A phenylalanine in a loop was the only aromatic residue at this site on YaaA, an S4 domain-containing protein from Fusobacterium. The site also held aliphatic, polar and charged residues, and the binder designed against it was a 76-residue helical minibinder.

Target sequence: MKEIEKIKISTDFIKLDQFLKWVAVCDSGSEAKDIIISNKVKVNDEIEIRRGRKLYPEYKIEVFNRIFIIE

Starting binder: MKLSRKRQERMFSIIARQAIRTVERKAEKQGKSLSKKEIFEEVMKIASSDVNSYLSSPDMKERFERKAREKVKNLQ

Modelled complex:
Amino acid sequence: MKEIEKIKISTDFIKLDQFLKWVAVCDSGSEAKDIIISNKVKVNDEIEIRRGRKLYPEYKIEVFNRIFIIE
Amino acid sequence: MKLSRKRQERMFSIIARQAIRTVERKAEKQGKSLSKKEIFEEVMKIASSDVNSYLSSPDMKERFERKAREKVKNLQ
Repeated sequence: MKEIEKIKISTDFIKLDQFLKWVAVCDSGSEAKDIIISNKVKVNDEIEIRRGRKLYPEYKIEVFNRIFIIE
Repeated sequence: MKLSRKRQERMFSIIARQAIRTVERKAEKQGKSLSKKEIFEEVMKIASSDVNSYLSSPDMKERFERKAREKVKNLQ
């Protein structure tokens, strides 16, 4: 069973590409973009292809072998 | 739809790097020093448990393995 990582944010939201860098799924905006547009990211169980998607508390993000819940 | 071959190689690089960092982070928390061989073996365990949903063919799995081996060989 995959471990769920809970991620606290200090702002009202974080954009998806910023989030992927923050949790070290990737190292750059270019890498984040490639991951996102390649249908590799689910937000709240739906494939998300927008790098600027705003992520709010209680959102679930799934990418590769990691699952995140924003607090 | 399907990633180009160039984008596939880039994605393999991203996945391998993320897996290596995960292995190194776990080893550090446990106070362990892993050899490059041990790191590679752990990376492939992570890949086989989760990455299969993203790497659907034996050819792509073999290409990922080659990329992961290259990155582990080049660790400092």

All structures and outcomes here were computed rather than measured, with each effect judged by comparing predicted interfaces. Each mutant was made from, and compared with, the baseline, meaning the best design up to that point. Substitutions were always in the binder.

The first mutant carried proline in place of Arg7 and glutamate in place of Arg17, and it underperformed in silico. Both positions lay in helix 1. Neither this mutant nor the starting design could be placed reliably on the target, so contacts offered no explanation, although proline generally disturbs a helix.

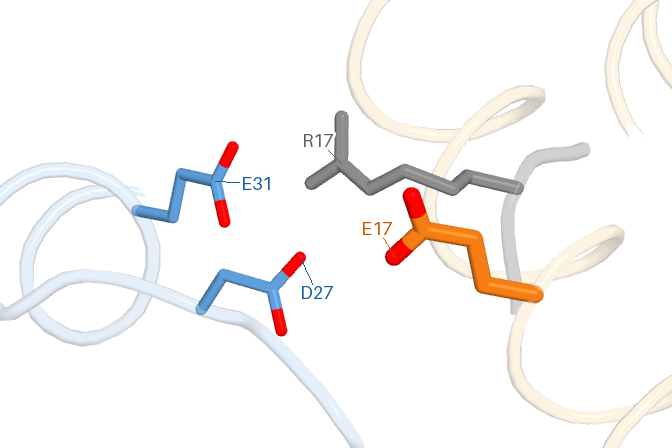
Glutamate in place of Arg17 near target Asp27 and Glu31, with the old side chain gray, the new one orange and target residues blue. Throughout, dashed lines are the polar contacts of just the one model drawn; the text counts only contacts that most of the models share.

Methionine in place of Arg21, also in helix 1, left predicted affinity about the same. The binder still had no dependable pose after this exchange of a charge for a flexible nonpolar chain, and the starting design remained the baseline.

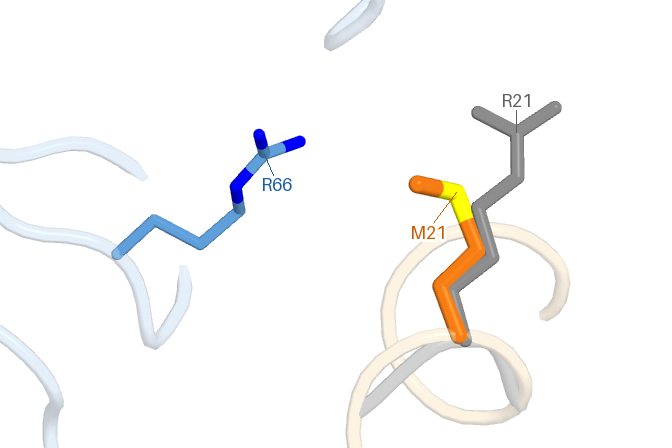
Methionine in place of Arg21 near target Arg66, with the old binder laid onto the new pose.

With asparagine in place of Gln18, predicted affinity increased. The binder now took a defined position, with Asn18 of helix 1 hydrogen bonding to the target's Val25 backbone and Arg66 while resting against target Val25, Phe64 and Arg66. Asparagine carries the same amide as glutamine on a chain one carbon shorter, which probably let it reach its partners with the helix seated close. This mutant became the baseline.

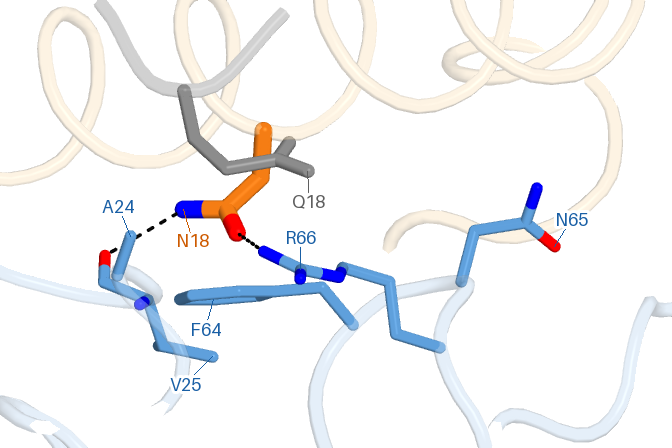
Asparagine in place of Gln18, with target Val25, Phe64 and Arg66 among its neighbours.

Glutamate in place of Asp59 made no appreciable difference to predicted affinity. Neither acid made a lasting contact with the target from this position in helix 3, and the substitution was not kept.

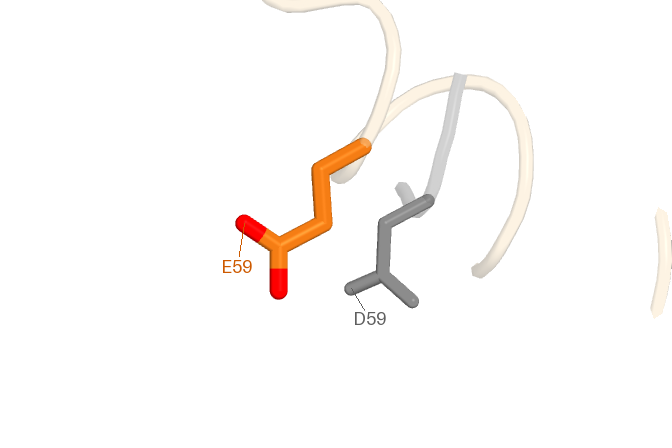
Glutamate in place of Asp59, with no target residue close enough to draw.

A mutant with serine in place of Thr22 performed about as well as the baseline in silico. The threonine, in helix 1, had only grazed target Arg66. Serine hydrogen bonded to target Asn65, and binder Arg25 gained a salt bridge to target Glu3, but these polar additions brought no clear benefit and Thr22 stayed.

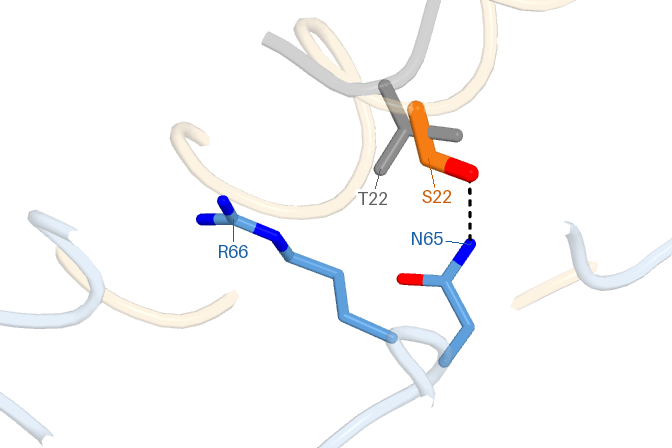
Serine in place of Thr22, beside target Asn65 and Arg66.

Methionine in place of Ile15, leucine in place of Glu24 and lysine in place of Arg25 together gave a higher predicted affinity. Within helix 1, position 15 lay against target Phe64 before and after, while position 24 had no steady partner in either form. Lys25 kept the salt bridge to target Glu5 without the arginine's close approach to target Arg66, which may have eased repulsion, though no substitution was isolated. Elsewhere, binder Leu3 settled against target Asp34, and binder Arg21 traded a hydrogen bond to the target's Ala24 backbone for packing against target Arg66. All three substitutions were carried forward.

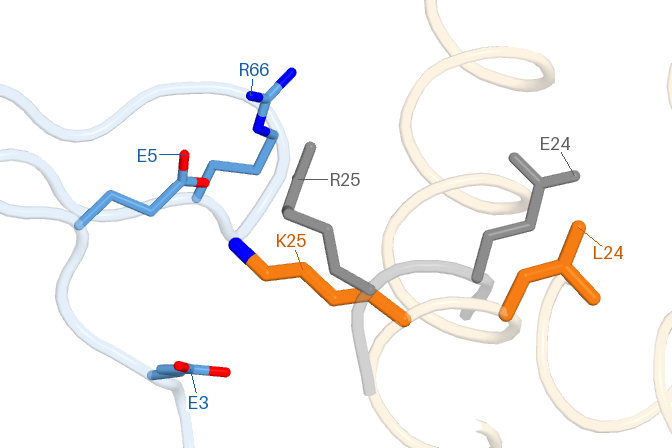
Lysine in place of Arg25 and leucine in place of Glu24, with target Glu3, Glu5 and Arg66.

Glutamate in place of Arg10, combined with leucine in place of Ser49, made the design far less likely to bind, by the model. Arg10 in helix 1 had lain across target Ser30 and Glu31, hydrogen bonding to the serine and forming a salt bridge with target Asp34. Ser49 in helix 2 had hydrogen bonded to target Asn65. The mutant had no reliable pose, plausibly because glutamate would face other acids and a leucine side chain cannot hydrogen bond.

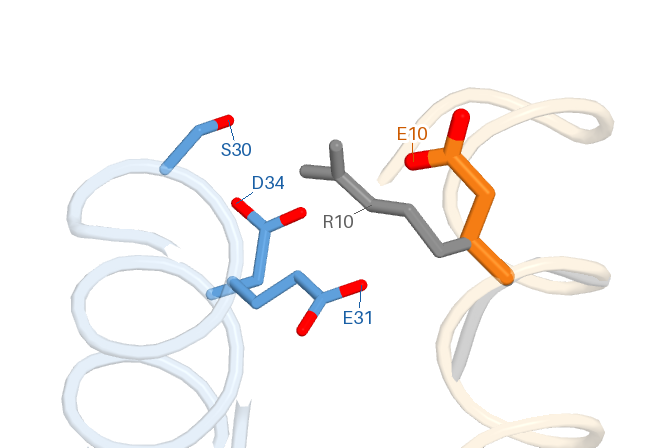
Glutamate in place of Arg10, laid onto the baseline pose near target Ser30, Glu31 and Asp34.

With isoleucine in place of Met1, phenylalanine in place of Ile14 and tyrosine in place of Arg17, predicted affinity decreased sharply. Met1, in the opening loop, had touched target Ile37. In helix 1, Ile14 had nestled among target Glu31, Ile35 and Phe64, and Arg17 had formed salt bridges with target Asp27 and Glu31. The binder could no longer be placed with confidence. Crowding at position 14 or the lost charge at 17 could have been responsible.

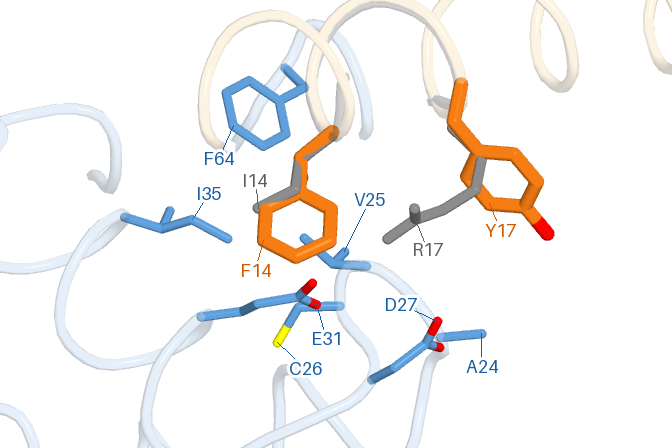
Phenylalanine in place of Ile14 and tyrosine in place of Arg17, laid onto the baseline pose near target Asp27, Glu31, Ile35 and Phe64.

The mutant with leucine in place of Arg7, leucine in place of Ile14 and arginine in place of Asn18 underperformed badly in silico. No defined pose survived. Leucine could not replace the salt bridge from Arg7 to target Asp34, and position 14 changed shape beside target Ile35 and Phe64. Arginine at 18 would also bring a long, positive chain toward target Arg66, a likely mismatch, but the effects could not be separated.

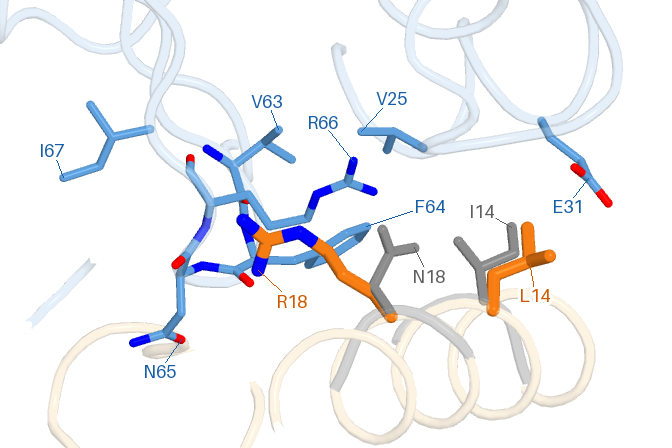
Arginine in place of Asn18 and leucine in place of Ile14, laid onto the baseline pose near target Val25, Glu31, Phe64 and Arg66.

Glutamine in place of Arg10, tyrosine in place of Lys25 and threonine in place of Ile46 lowered predicted affinity. Gln10 kept none of the arginine's hold on target Ser30, Glu31 and Asp34. Tyr25 leaned on target Glu3, whereas lysine had paired with target Glu5, and binder Arg21 stopped packing against target Arg66. Position 46 in helix 2 still touched target Asn65, so the lost salt bridges seemed the likelier cause.

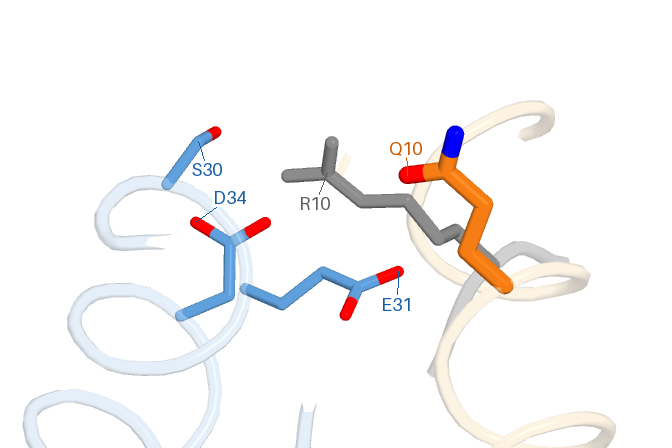
Glutamine in place of Arg10, with target Ser30, Glu31 and Asp34.

When glutamate in place of Arg17 was tried alone, predicted affinity was far lower. The arginine had paired with target Asp27 and Glu31, and reversing its charge was enough to leave the binder without a credible pose. This suggested that the acidic patch repelled another carboxylate and favored a positive partner.

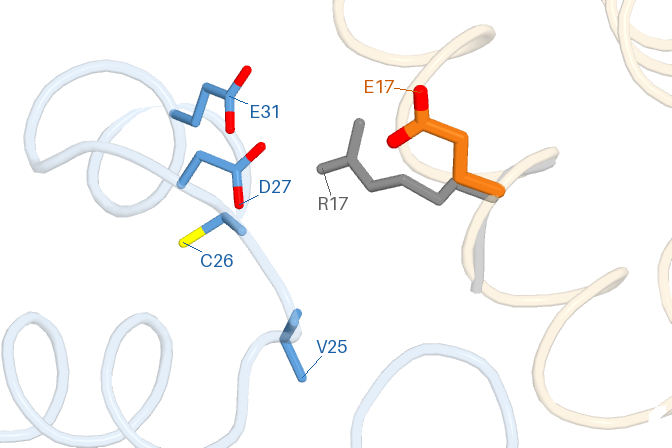
Glutamate in place of Arg17, laid onto the baseline pose near target Asp27 and Glu31.

Isoleucine in place of Arg10, glutamate in place of Arg17 and isoleucine in place of Asn18 left the design much less likely to bind, by the model. Its placement was again uncertain. The isoleucines could not supply the hydrogen bonds to target Ser30, Val25 and Arg66, but the reversal at 17 had already sufficed to lose the pose, so their own cost was unknown.

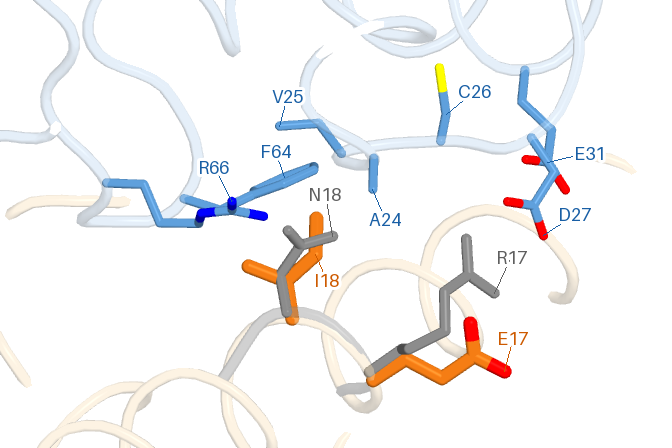
Isoleucine in place of Asn18 and glutamate in place of Arg17, laid onto the baseline pose near target Val25, Asp27, Glu31 and Arg66.

For glutamine in place of Arg7 together with glutamine in place of Asn18, predicted affinity decreased steeply. The mutant removed the charge that had paired with target Asp34 and restored the longer amide at 18. Like the earlier designs with Gln18, it had no settled pose. That fitted a need for the shorter chain beside target Val25, although losing Arg7 may also have mattered.

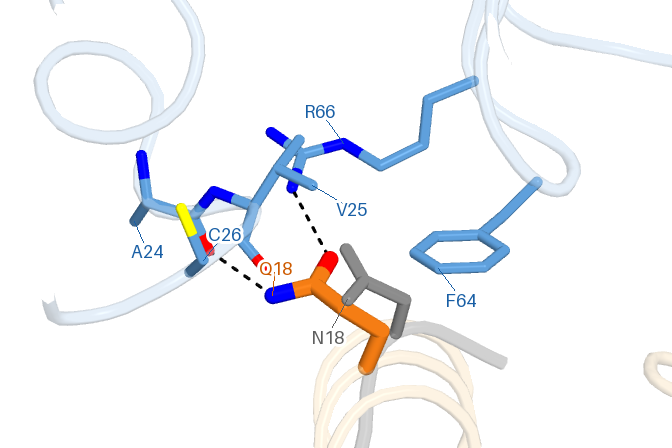
Glutamine in place of Asn18, with target Val25, Phe64 and Arg66.

The mutant with leucine in place of Met11 and arginine in place of Lys29 outperformed the baseline in silico by a wide margin. Both positions were in helix 1. Met11 had touched target Asp34, Ile35 and Phe64, whereas leucine lay only against Ile35. Arg29 kept the lysine's salt bridge to target Glu3 but not its packing. These local changes did not explain the gain, which may have reflected better seating overall: binder Leu3 reached target Ile37, binder Arg21 paired with target Glu5, and binder Asp50 met target Phe64. Both substitutions entered the baseline.

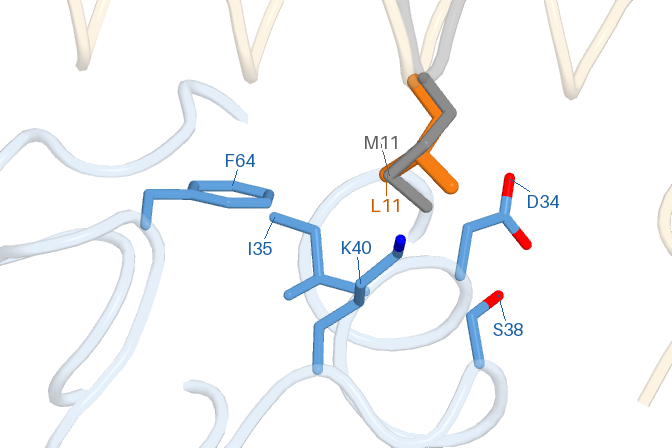
Leucine in place of Met11, with target Asp34, Ile35 and Phe64 among its neighbours.

Lysine in place of Tyr54 gave a much lower predicted affinity. From the loop after helix 2, the tyrosine had hydrogen bonded to the target's Ser38 backbone and lain along target Lys40. The new lysine only brushed Lys40, perhaps because like charges kept apart. Binder Ser49 also lost its hydrogen bond to target Asn65, binder Asp50 shifted its packing from target Phe64 to Asn65, and binder Arg10 no longer packed against target Ser30.

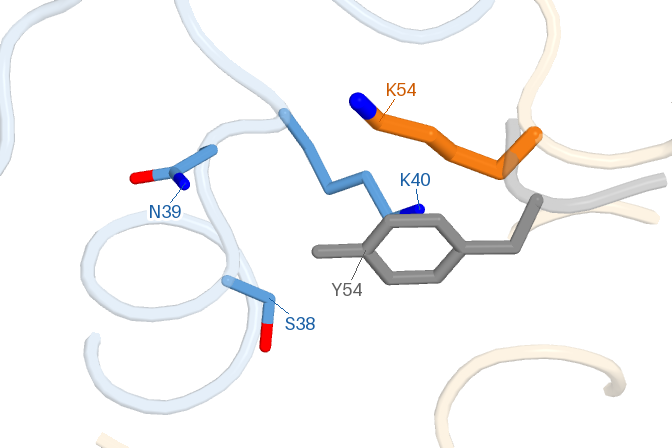
Lysine in place of Tyr54, beside target Ser38, Asn39 and Lys40.

With leucine in place of Met15 and threonine in place of Asn18, the model rated binding far less likely. Both original residues had rested on target Phe64, and the mutant had no trustworthy pose. Threonine is small and polar, but its branched chain probably could not reproduce the amide's hydrogen bonds to target Val25 and Arg66. The leucine's share was unresolved.

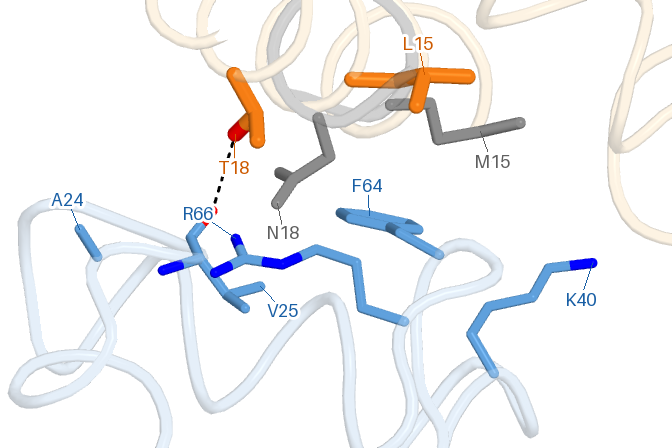
Threonine in place of Asn18 and leucine in place of Met15, laid onto the baseline pose near target Val25, Phe64 and Arg66.

Histidine in place of Arg29 caused a large decrease in predicted affinity. Shorter and mostly uncharged, histidine lost the salt bridge to target Glu3 and found no other steady partner. Binder Ser49 and Asp50 also lost their hydrogen bonds to target Asn65, and Asp50 left target Phe64, suggesting that the salt bridge had helped to orient the whole binder.

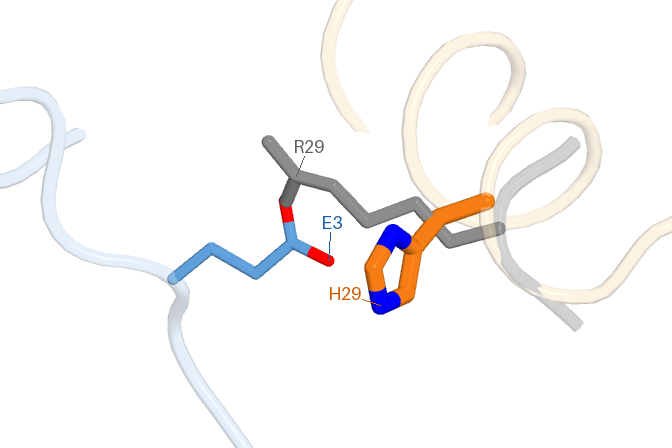
Histidine in place of Arg29, with target Glu3.

A mutant carrying phenylalanine in place of Leu3 and arginine in place of Lys25 underperformed heavily in silico. In the opening loop, packing at position 3 moved from target Asp34 and Ile37 to target Ile37 and Ser38. Lys25 had by then only skimmed target Glu3; arginine formed a salt bridge there but came close to the positive target Arg66. Binder Arg21 exchanged its salt bridge to target Glu5 and its packing against target Arg66 for a hydrogen bond to the target's Ala24 backbone, and binder Arg10 lost packing against target Ser30. Either the larger ring or the repulsion might have shifted the binder.

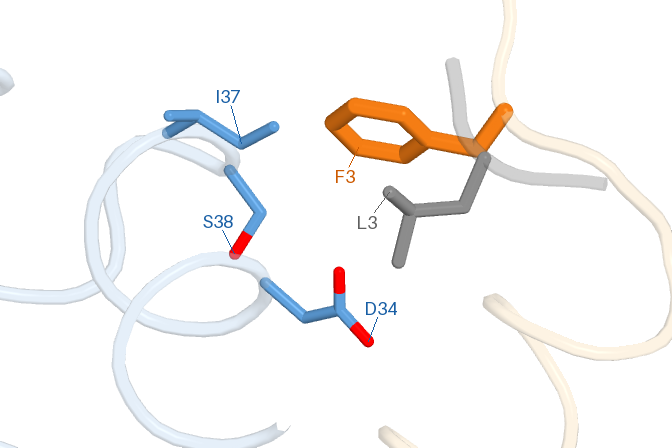
Phenylalanine in place of Leu3, with target Asp34, Ile37 and Ser38.

The best design overall was the mutant that introduced Leu11 and Arg29, which also carried Met15, Asn18, Leu24 and Lys25. Its predicted affinity was far higher than the starting design's, and its interface was modelled with confidence.

Final binder: MKLSRKRQERLFSIMARNAIRTVLKKAERQGKSLSKKEIFEEVMKIASSDVNSYLSSPDMKERFERKAREKVKNLQ

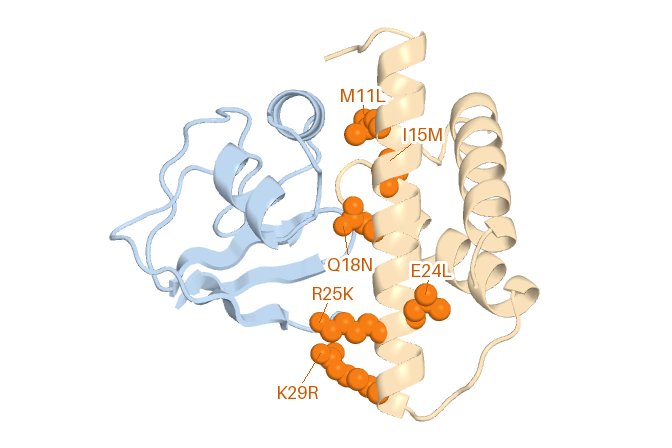
The final complex, with the target pale blue, the binder pale orange and side chains that differ from the start as orange spheres.

The predictions favored a binder whose first helix presented a nonpolar centre among positive charges. Aliphatic Leu11 and Ile14, together with Met15, covered the target's Ile35 and Phe64. Beside them, position 18 called for the short amide of asparagine to reach the target's Val25 backbone and Arg66. Binder arginines met the target's acids: 7 and 10 at Asp34, 17 at Asp27, 21 at Glu5 and 29 at Glu3. Around this helix, nonpolar binder residues 1 and 3 lay on target Ile37, binder Ile46, Ser49 and Asp50 held target Asn65, and binder Val51, Asn52 and Tyr54 gathered around target Lys40.

Single substitutions gave the firmest support to binder Arg17, Asn18, Arg29 and Tyr54, and argued against an acid at 17, a longer amide at 18, histidine at 29 and lysine at 54. On the weaker evidence of combined substitutions, the predictions also disfavored removing the charge at 7 or 10, placing aromatic rings at 3 or 14, and setting arginine at 25 beside target Arg66.